Editing an antibody against a NUDIX hydrolase

The target was a NUDIX hydrolase from the Terrabacteria group. Its site combined helices and loops, with an aromatic patch and many charged side chains.

Target sequence: MYVTEELLAAAARRWGEPRRLELEFAITPRERGVIHSTSQPDRAHDVTFFIEHDGRFAVIAKPFFPPGVWRAPSGGLLPGEDIETGAKREALEETGLEIELRHYLLRIEARFTLDGEIEPWRTQVFLTRAASGDLAPRDTREIRAARWATREEIQGPIRAALLATGYPLFRYRVALTDATFERMDEVAAAR

Starting antibody Fv: VH: QVQLVESGPEMRKPGESLKISCKTSGYTSTENLLAWVRQLPGKGLQWMGIIHLVYRQARYHPSVQGHVTMSTDSSLTTAYLQWSSLKASDTGIYYCARTREKGETATGLHSWGQGTLVTVSS VL: DIQLTQSPDSLAVSLGERATINCKSSQSLFSFKSQKNRLAWYQHKSGQPPKLLFFWASTRASGVSDRFSGSGSGTDFTLTIDNLQAEDVALYYCQHPSSLVSNFGQGTKLEIK

Backbone model:
């Protein structure tokens, strides 16, 4: 795994110490296949960006997301890529937005379990900001749509749609999103 | 090793309904995308659409959107292609094919069914 | 959506010679997420289902002879068959794989001369 402790420590020094979170979900064989299909060899991570503009957050839908299902943009770092470079590249690809990293909110260690075996996954969550509200995903073959959503939409109907799927991978995204807004509240209170 | 077995040849008249199937056997856990590809008489291969077997959501080529429906059974081992009203121009060979996902993206159709001949004539 | 144009529509090549088939896309097939060009090649013989030859433009599928090679990037791609054999008589197609809308090229008929 090429996302190192040194790389994460550097991010923590620049954008703040994240809350550490450990999560566990049972998965099916087909869901393990989805996890294995998401990256190049030896990738078991993503960086997730809550991109804020005018009190709203960018959310995306992949081609096969069920109706009403959206999530924050996310993507993997390339080998040797630092977090800022990778986050900006992925945000531009998935949303067309140029972003500024503001806070390193969460460091998540996930355990997806199947028949006594563990599929580990790591997610680094950042609060980011975009100066422009102009959504124009560049990867039109992999991103079906992008839009702005309020916190109320994300914590209400979007959250409900994710849970209604019953899929552990979407329940992971709900847990991640819930913790992100708690962290945002903590950061805001400390100012 | 994934094996795809399609349902047998079908003969219908225009306006009739039809549902053909593609059953997956062997190794099933790592490939969640199934495409339908047809070849009409005198034409090349035409991609019709793709269905994700975990999310049970389909994406259609505009040329067949609204004309066909793709679905799966509850066990996710059989995929279906369905017409509510066939046209004579639907005559052709229909293949199902599976692909490996990479980042929820189809890469290439690695495994193919043997094809289902559909003949629609009055 | 992305259109693919193959050239030539048909060709005849002597046994043991080289066949070259080109595929041109209306847009770049490079994917920033995968860092690959998303193009596949297929062989389709009469009475059989299509067979995958290459994906990611140049990655050989299992069981494909090393007489075949795939190359190219961006909008221009090539399938090359060296030391042509009688068994290589077929239709050949390029495809841009997609989870949204995908297209095949119109096909290229390869014959022995």
């Amino acid at each position: 795994m090429y996302v190192t402790e040194e790389l994460l420590a550097a991010a923590a020094r620049r954008w703040g110490e994240p809350r550490r979170l450990e999560l566990e979900f049972a998965i099916t064989p087909r869901e393990r296949g989805v996890i294995h299909s998401t990256s190049q060899p030896d990738r078991a991570h993503d960086v997730t960006f809550f991109i804020e503009h005018d009190g709203r957050f960018a959310v995306i839908a992949k081609p096969f997301f069920p109706p009403g299902v959206w999530r924050a943009p996310s993507g993997g770092l390339l080998p040797g890529e630092d977090i800022e470079t990778g986050a900006k590249r992925e945000a531009l690809e998935e949303t067309g937005l140029e972003i500024e990293l503001r806070h390193y909110l969460l460091r998540i260690e996930a355990r997806f379990t199947l028949d006594g075996e563990i599929e580990p996954w790591r997610t680094q969550v950042f609060l980011t900001r975009a100066a422009s509200g102009d959504l124009a995903p560049r990867d039109t073959r992999e991103i079906r749509a992008a839009r702005w959503a309020t916190r109320e939409e994300i914590q209400g109907p979007i959250r409900a749609a994710l849970l209604a799927t019953g899929y552990p991978l979407f329940r992971y995204r709900v847990a991640l999103t819930d913790a992100t807004f708690e962290r945002m509240d903590e950061v805001a209170a400390a100012r | 090793q994934v094996q795809l077995v399609e349902s047998g040849p079908e003969m219908r008249k225009p306006g009739e309904s039809l549902k053909i199937s593609c059953k997956t056997s062997g190794y099933t856990s790592t490939e969640n995308l199934l495409a339908w590809v047809r070849q009409l008489p005198g034409k090349g291969l035409q991609w019709m659409g793709i269905i994700h077997l975990v999310y049970r959501q389909a994406r259609y080529h505009p040329s067949v959107q609204g004309h066909v429906t793709m679905s799966t059974d509850s066990s996710l081992t059989t995929a279906y292609l369905q017409w509510s009203s066939l046209k004579a121009s639907d005559t052709g060979i229909y293949y199902c094919a599976r692909t490996r996902e990479k980042g929820e993206t189809a890469t290439g159709l690695h495994s193919w069914g043997q094809g289902t001949l559909v003949t629609v004539s009055s | 959506d992305i259109q693919l144009t193959q050239s030539p529509d048909s060709l005849a090549v002597s046994l043991g010679e080289r066949a070259t088939i080109n595929c041109k896309s209306s847009q770049s097939l490079f994917s920033f997420k995968s860092q690959k060009n998303r193009l596949a090649w297929y062989q389709h013989k009469s009475g059989q289902p299509p067979k995958l030859l290459f994906f990611w433009a140049s990655t050989r599928a299992s069981g494909v002879s090393d007489r075949f090679s795939g190359s190219g990037s961006g909008t221009d791609f090539t399938l090359t068959i060296d030391n042509l054999q009688a068994e290589d008589v077929a239709l050949y197609y390029c495809q841009h794989p997609s989870s949204l809308v995908s297209n095949f090229g119109q096909g290229t008929k390869l014959e022995i001369k």

Antibody residues are labelled heavy or light and numbered sequentially along each chain, while unlabelled residues belong to the target. Initially, heavy CDR2 covered F64 and Y167, heavy CDR3 reached S37, and the light chain met R141 and E142. All structures and binding outcomes here were computed, with no affinity measurements behind them. Each mutant was built on and compared with the best design so far, the baseline.

The first mutant was heavy A106L, at a CDR3 alanine with no steady target contact. Binding-wise, it was predicted to be improved, and it became the baseline. The leucine only grazed E142, but heavy G103 gained a backbone hydrogen bond with Q40, and heavy E104 gained contact with T38 and a salt bridge to R43. Heavy Y55 left F64. The larger side chain may have helped by repositioning its loop.

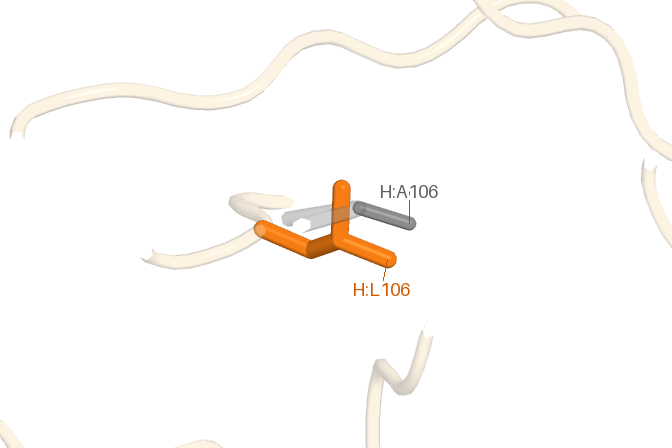
Heavy A106L, with the old side chain gray and the new one orange; target residues, blue in close-ups, are too distant to appear here. These views use one predicted model apiece and draw its polar contacts as dashes; a bond that most other predictions lack is treated as absent in the text.

Heavy E101Q neutralized a glutamate lying near the similarly charged E142. In the model, this variant behaved as a binder equivalent to the baseline and was not kept. The glutamine brushed S37 and T38, while heavy E104 lost its contact with T38, perhaps offsetting any relief from repulsion.

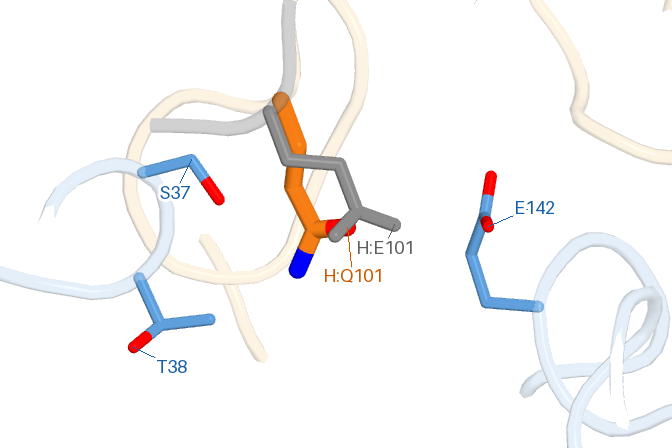
Heavy E101Q with target S37, T38 and E142.

Heavy G103Y came with light H96Y. The glycine had made backbone hydrogen bonds with S37 and Q40, and the histidine had rested against R141. I'd call this pair a predicted loser for binding, and it was dropped. Light Y96 added a hydrogen bond to R141, but heavy Y103 traded the backbone bonds for packing against S39, Q40 and P41. Those bonds may have needed glycine's flexibility, though neither edit was tested alone.

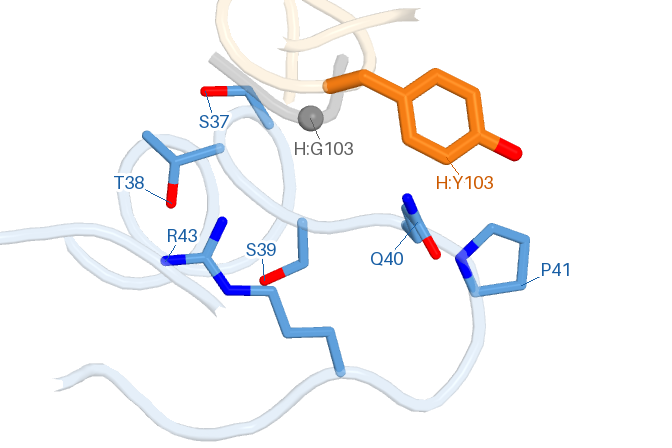
Heavy G103Y with target S37 through P41 and R43.

Light L29D put an acid in place of a CDR1 leucine whose backbone hydrogen-bonded to R141. The resulting sequence was predicted to bind with unchanged tightness, so the baseline stayed. The aspartate made no lasting contact, even with the oppositely charged R141, suggesting that the original bond was dispensable.

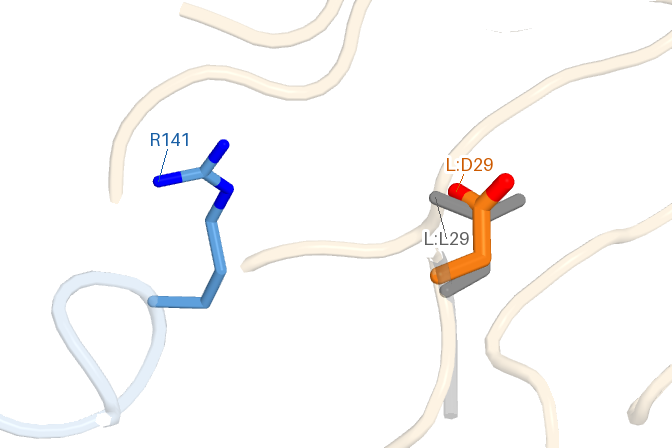
Light L29D with target R141.

Heavy Y55G and light L29K replaced a CDR2 tyrosine lying against Y167 and F170, along with that same leucine beside R141. Binding-wise, this mutant was predicted to be severely impaired, and it was discarded. No reliable pose emerged, so its contacts could not be read. Losing the aromatic ring was a plausible cause, but a lysine near the positive R141 could also have hurt.

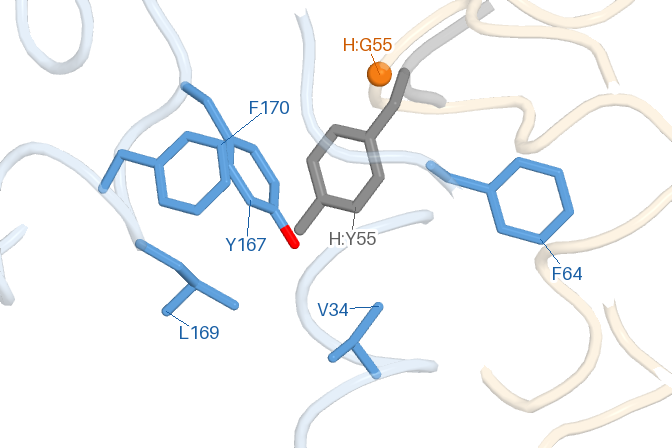
Heavy Y55G with target V34, F64, Y167, L169 and F170.

Heavy H52V and heavy Y55F changed a histidine touching F64 and the tyrosine touching Y167 and F170. This variant behaved as a badly compromised binder in the model and was rejected. Both new residues kept those partners, and the phenylalanine added P66. However, heavy N32 and heavy L76 lost contacts with R30, and heavy V54 left V34. The hold on that helix apparently loosened, through either edit or both.

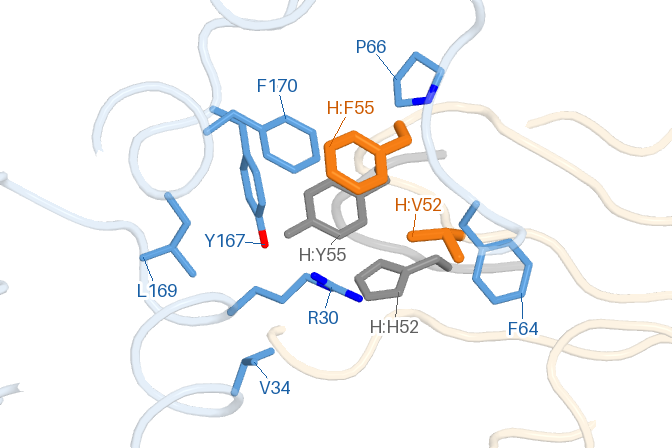
Heavy H52V and Y55F with target residues including R30, V34, F64, P66 and Y167.

Light S31T added a methyl group to a CDR1 serine that skimmed E93 and D139. I'd call it neutral for predicted binding, and it was not retained. The threonine only grazed D139, and light K33 slipped off E93. This position seemed too loosely engaged for a small change to matter.

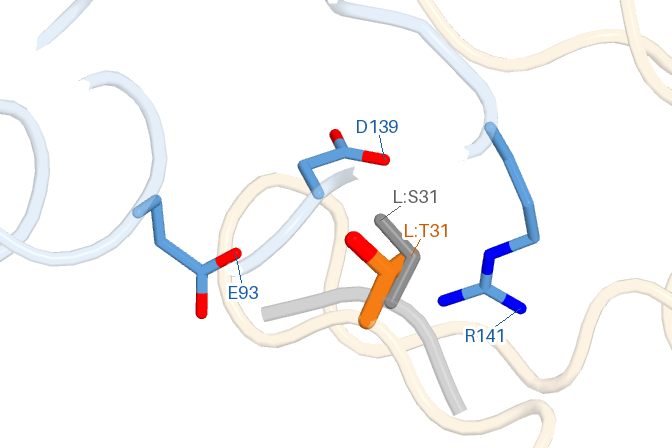
Light S31T with target E93, D139 and R141.

Light R38L removed an arginine that formed salt bridges with D139 and E142 while pressing against the positive R141. This sequence bound about as tightly in the model, leaving the baseline in place. The leucine hardly reached R141, and contacts from heavy G103 to Q40 and light I2 to R141 disappeared. A new salt bridge from light K33 to E142, together with reduced repulsion, may have compensated.

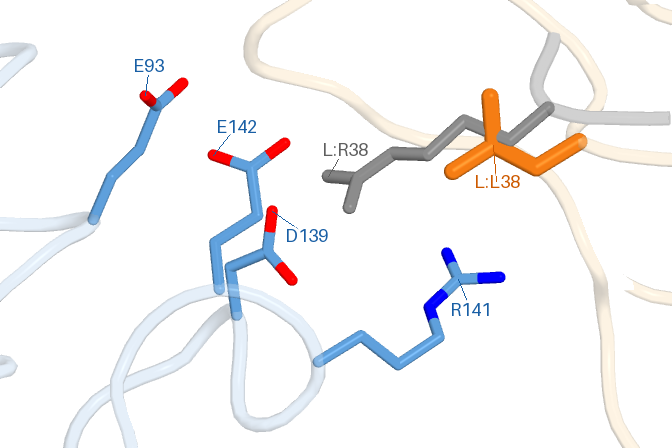
Light R38L with target E93, D139, R141 and E142.

Heavy L33A and light K33I altered both CDR1 loops. The leucine had leaned on F64, while the lysine had touched E93 and formed salt bridges with E90 and E94. Binding-wise, the pair was computed to be impaired, and it was set aside. The alanine fell short of F64, and the isoleucine met E93, E94 and I143 with no charge to offer. Despite some gains elsewhere, contacts with R30, V34 and Q40 also went. Lost packing, lost charge pairing or both could have been responsible.

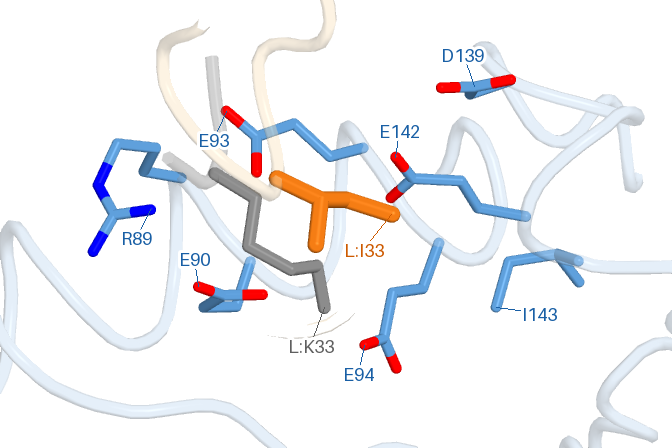
Light K33I with target residues including E90, E93, E94 and I143.

Light L29I and light S99G changed the leucine bonded through its backbone to R141 and a CDR3 serine nestled against P63 and F64. The variant behaved as the baseline's equal in predicted binding and was not adopted. The isoleucine had no steady contact, and the glycine just brushed P63, F64 and R141. Heavy Y55 regained F64 and heavy T105 hydrogen-bonded to E142, possibly balancing losses here and elsewhere.

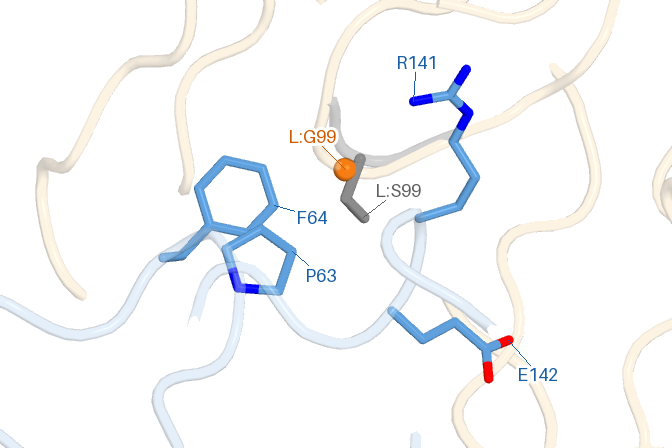
Light S99G with target P63, F64, R141 and E142.

Light F32G removed a CDR1 ring that made only glancing contact with R89 and E93. I'd call it a predicted winner for binding, and it became the baseline. The glycine's backbone hydrogen-bonded to R89. A greasy ring offered little to this charged helix, and removing it probably let the main chain approach.

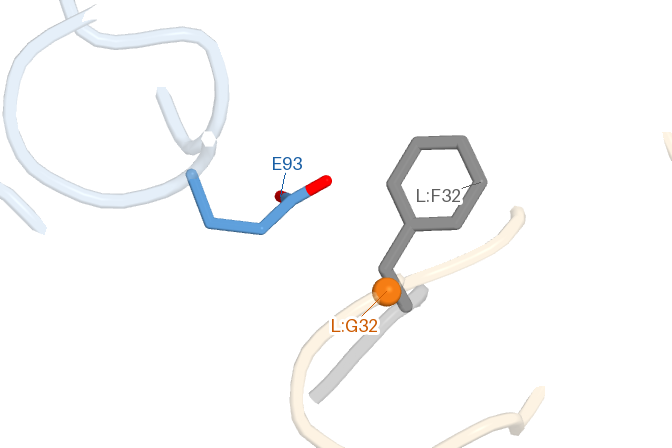
Light F32G with target E93.

Light S99T enlarged the serine against P63 and F64, which in this baseline also hydrogen-bonded to E142. The sequence containing it was predicted to bind more loosely, so serine stayed. Threonine kept the packing but bonded to the backbone of R141 instead of to E142. Since glycine had been tolerated in an earlier pair, the trouble may have been fitting a branched side chain into a tight space.

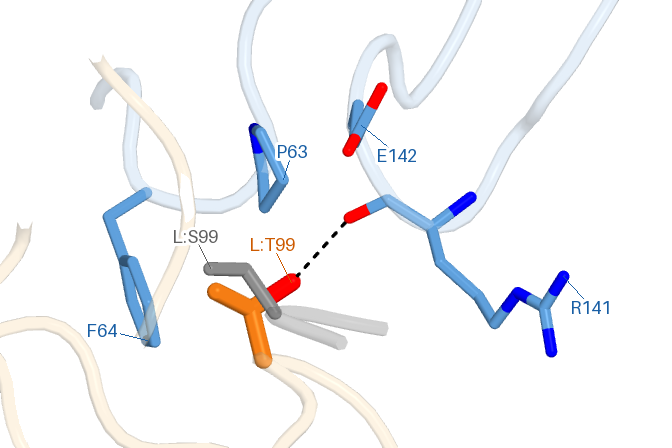
Light S99T with target P63, F64, R141 and E142.

Heavy E101Q returned alongside heavy K102L. The glutamate had sat near E142, and the lysine had scarcely reached S37. Binding-wise, this mutant was predicted to be improved, and both edits joined the baseline. The glutamine skimmed S37 and T38, and the leucine settled against Q40. Heavy E104 gained a hydrogen bond to the backbone of G76, heavy T30 met S37, and light K33 met D139, although heavy N32 lost a bond to R30. Heavy E101Q had been neutral on an earlier baseline, which pointed toward the leucine or the combination.

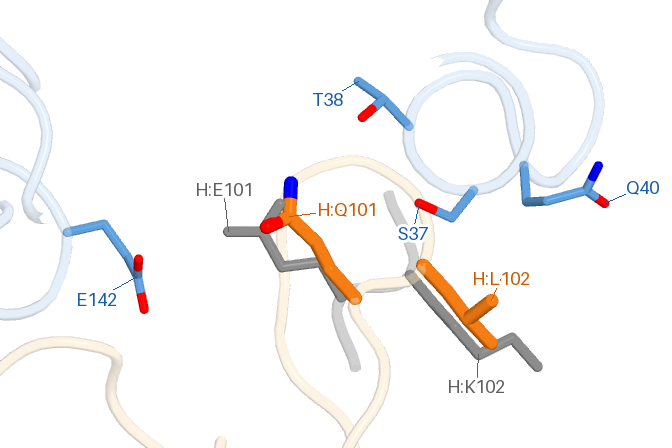
Heavy E101Q and K102L with target S37, T38, Q40 and E142.

Heavy R56P in CDR2 and heavy T105S in CDR3 replaced residues with no stable target contact. This variant behaved as an improved binder in the model and became the baseline. The proline lightly touched Y167, and the serine stayed out of contact. Heavy V54 gained E31, while heavy Y27 lost R30. These contacts did not clearly explain the gain, though proline may have stiffened its loop.

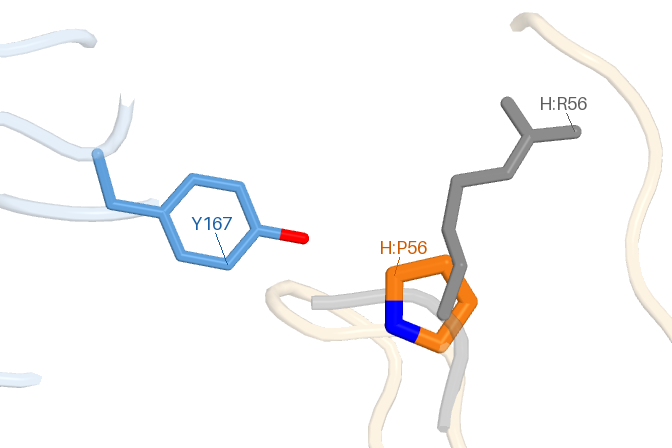
Heavy R56P with target Y167.

Light K33H exchanged the lysine that formed salt bridges with E90 and E94 and lay against E93, E94 and D139. I'd call it neutral for predicted binding, and the lysine remained. Histidine hydrogen-bonded to E90, D139 and, through its backbone, R89, while staying packed among the acids. That polar network plausibly stood in for the salt bridges.

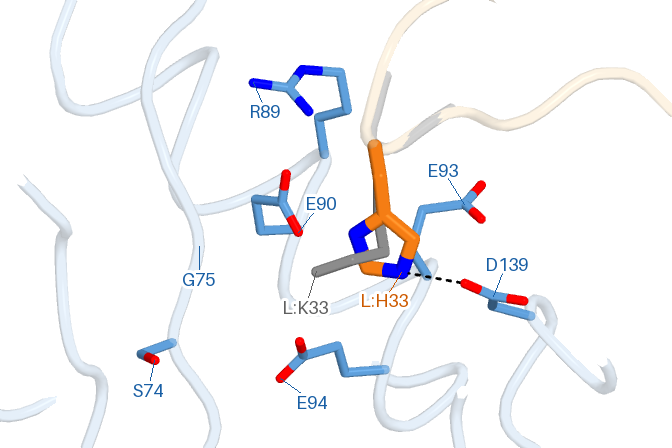
Light K33H with target residues including R89, E90, E93, E94 and D139.

The best design carried heavy R56P, E101Q, K102L, T105S and A106L, plus light F32G. It was predicted to bind far better than the start.

Final sequence: VH: QVQLVESGPEMRKPGESLKISCKTSGYTSTENLLAWVRQLPGKGLQWMGIIHLVYPQARYHPSVQGHVTMSTDSSLTTAYLQWSSLKASDTGIYYCARTRQLGESLTGLHSWGQGTLVTVSS VL: DIQLTQSPDSLAVSLGERATINCKSSQSLFSGKSQKNRLAWYQHKSGQPPKLLFFWASTRASGVSDRFSGSGSGTDFTLTIDNLQAEDVALYYCQHPSSLVSNFGQGTKLEIK

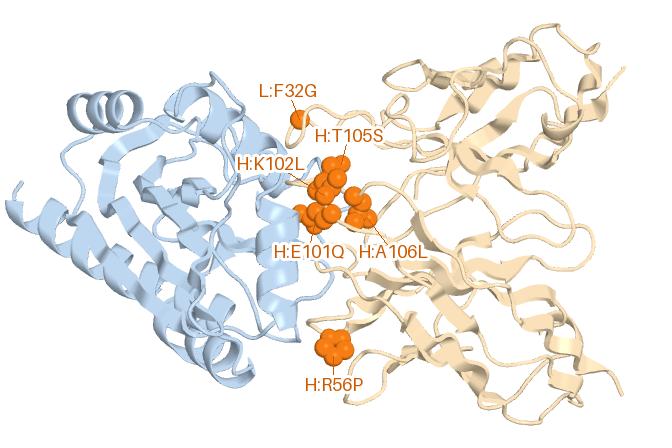
The final complex, with the target pale blue, the antibody pale orange and the changed side chains as orange spheres.

Overall, the predictions favored keeping heavy L33, I50 and H52 around target F64, with hydrophobic heavy V54 and aromatic heavy Y55 toward target V34 and Y167. Both of the largest setbacks included an edit of heavy Y55, though never alone. In heavy CDR3, they favored leucine at 102 against Q40, glycine at 103 for backbone bonding, glutamate at 104 facing R43, and leucine at 106, apparently for loop shape.

On the light chain, the predictions favored glycine at 32 beside R89, lysine or histidine at 33 among the target's acids, and a small residue at 99, where CDR3 met P63, F64 and R141. Light 29, 31 and 38 tolerated some change. The predictions argued against branching at light 99 and, less certainly because those edits came in pairs, against bulk at heavy 103, a hydrophobic residue at light 33, or trimming the side chains around F64 and Y167.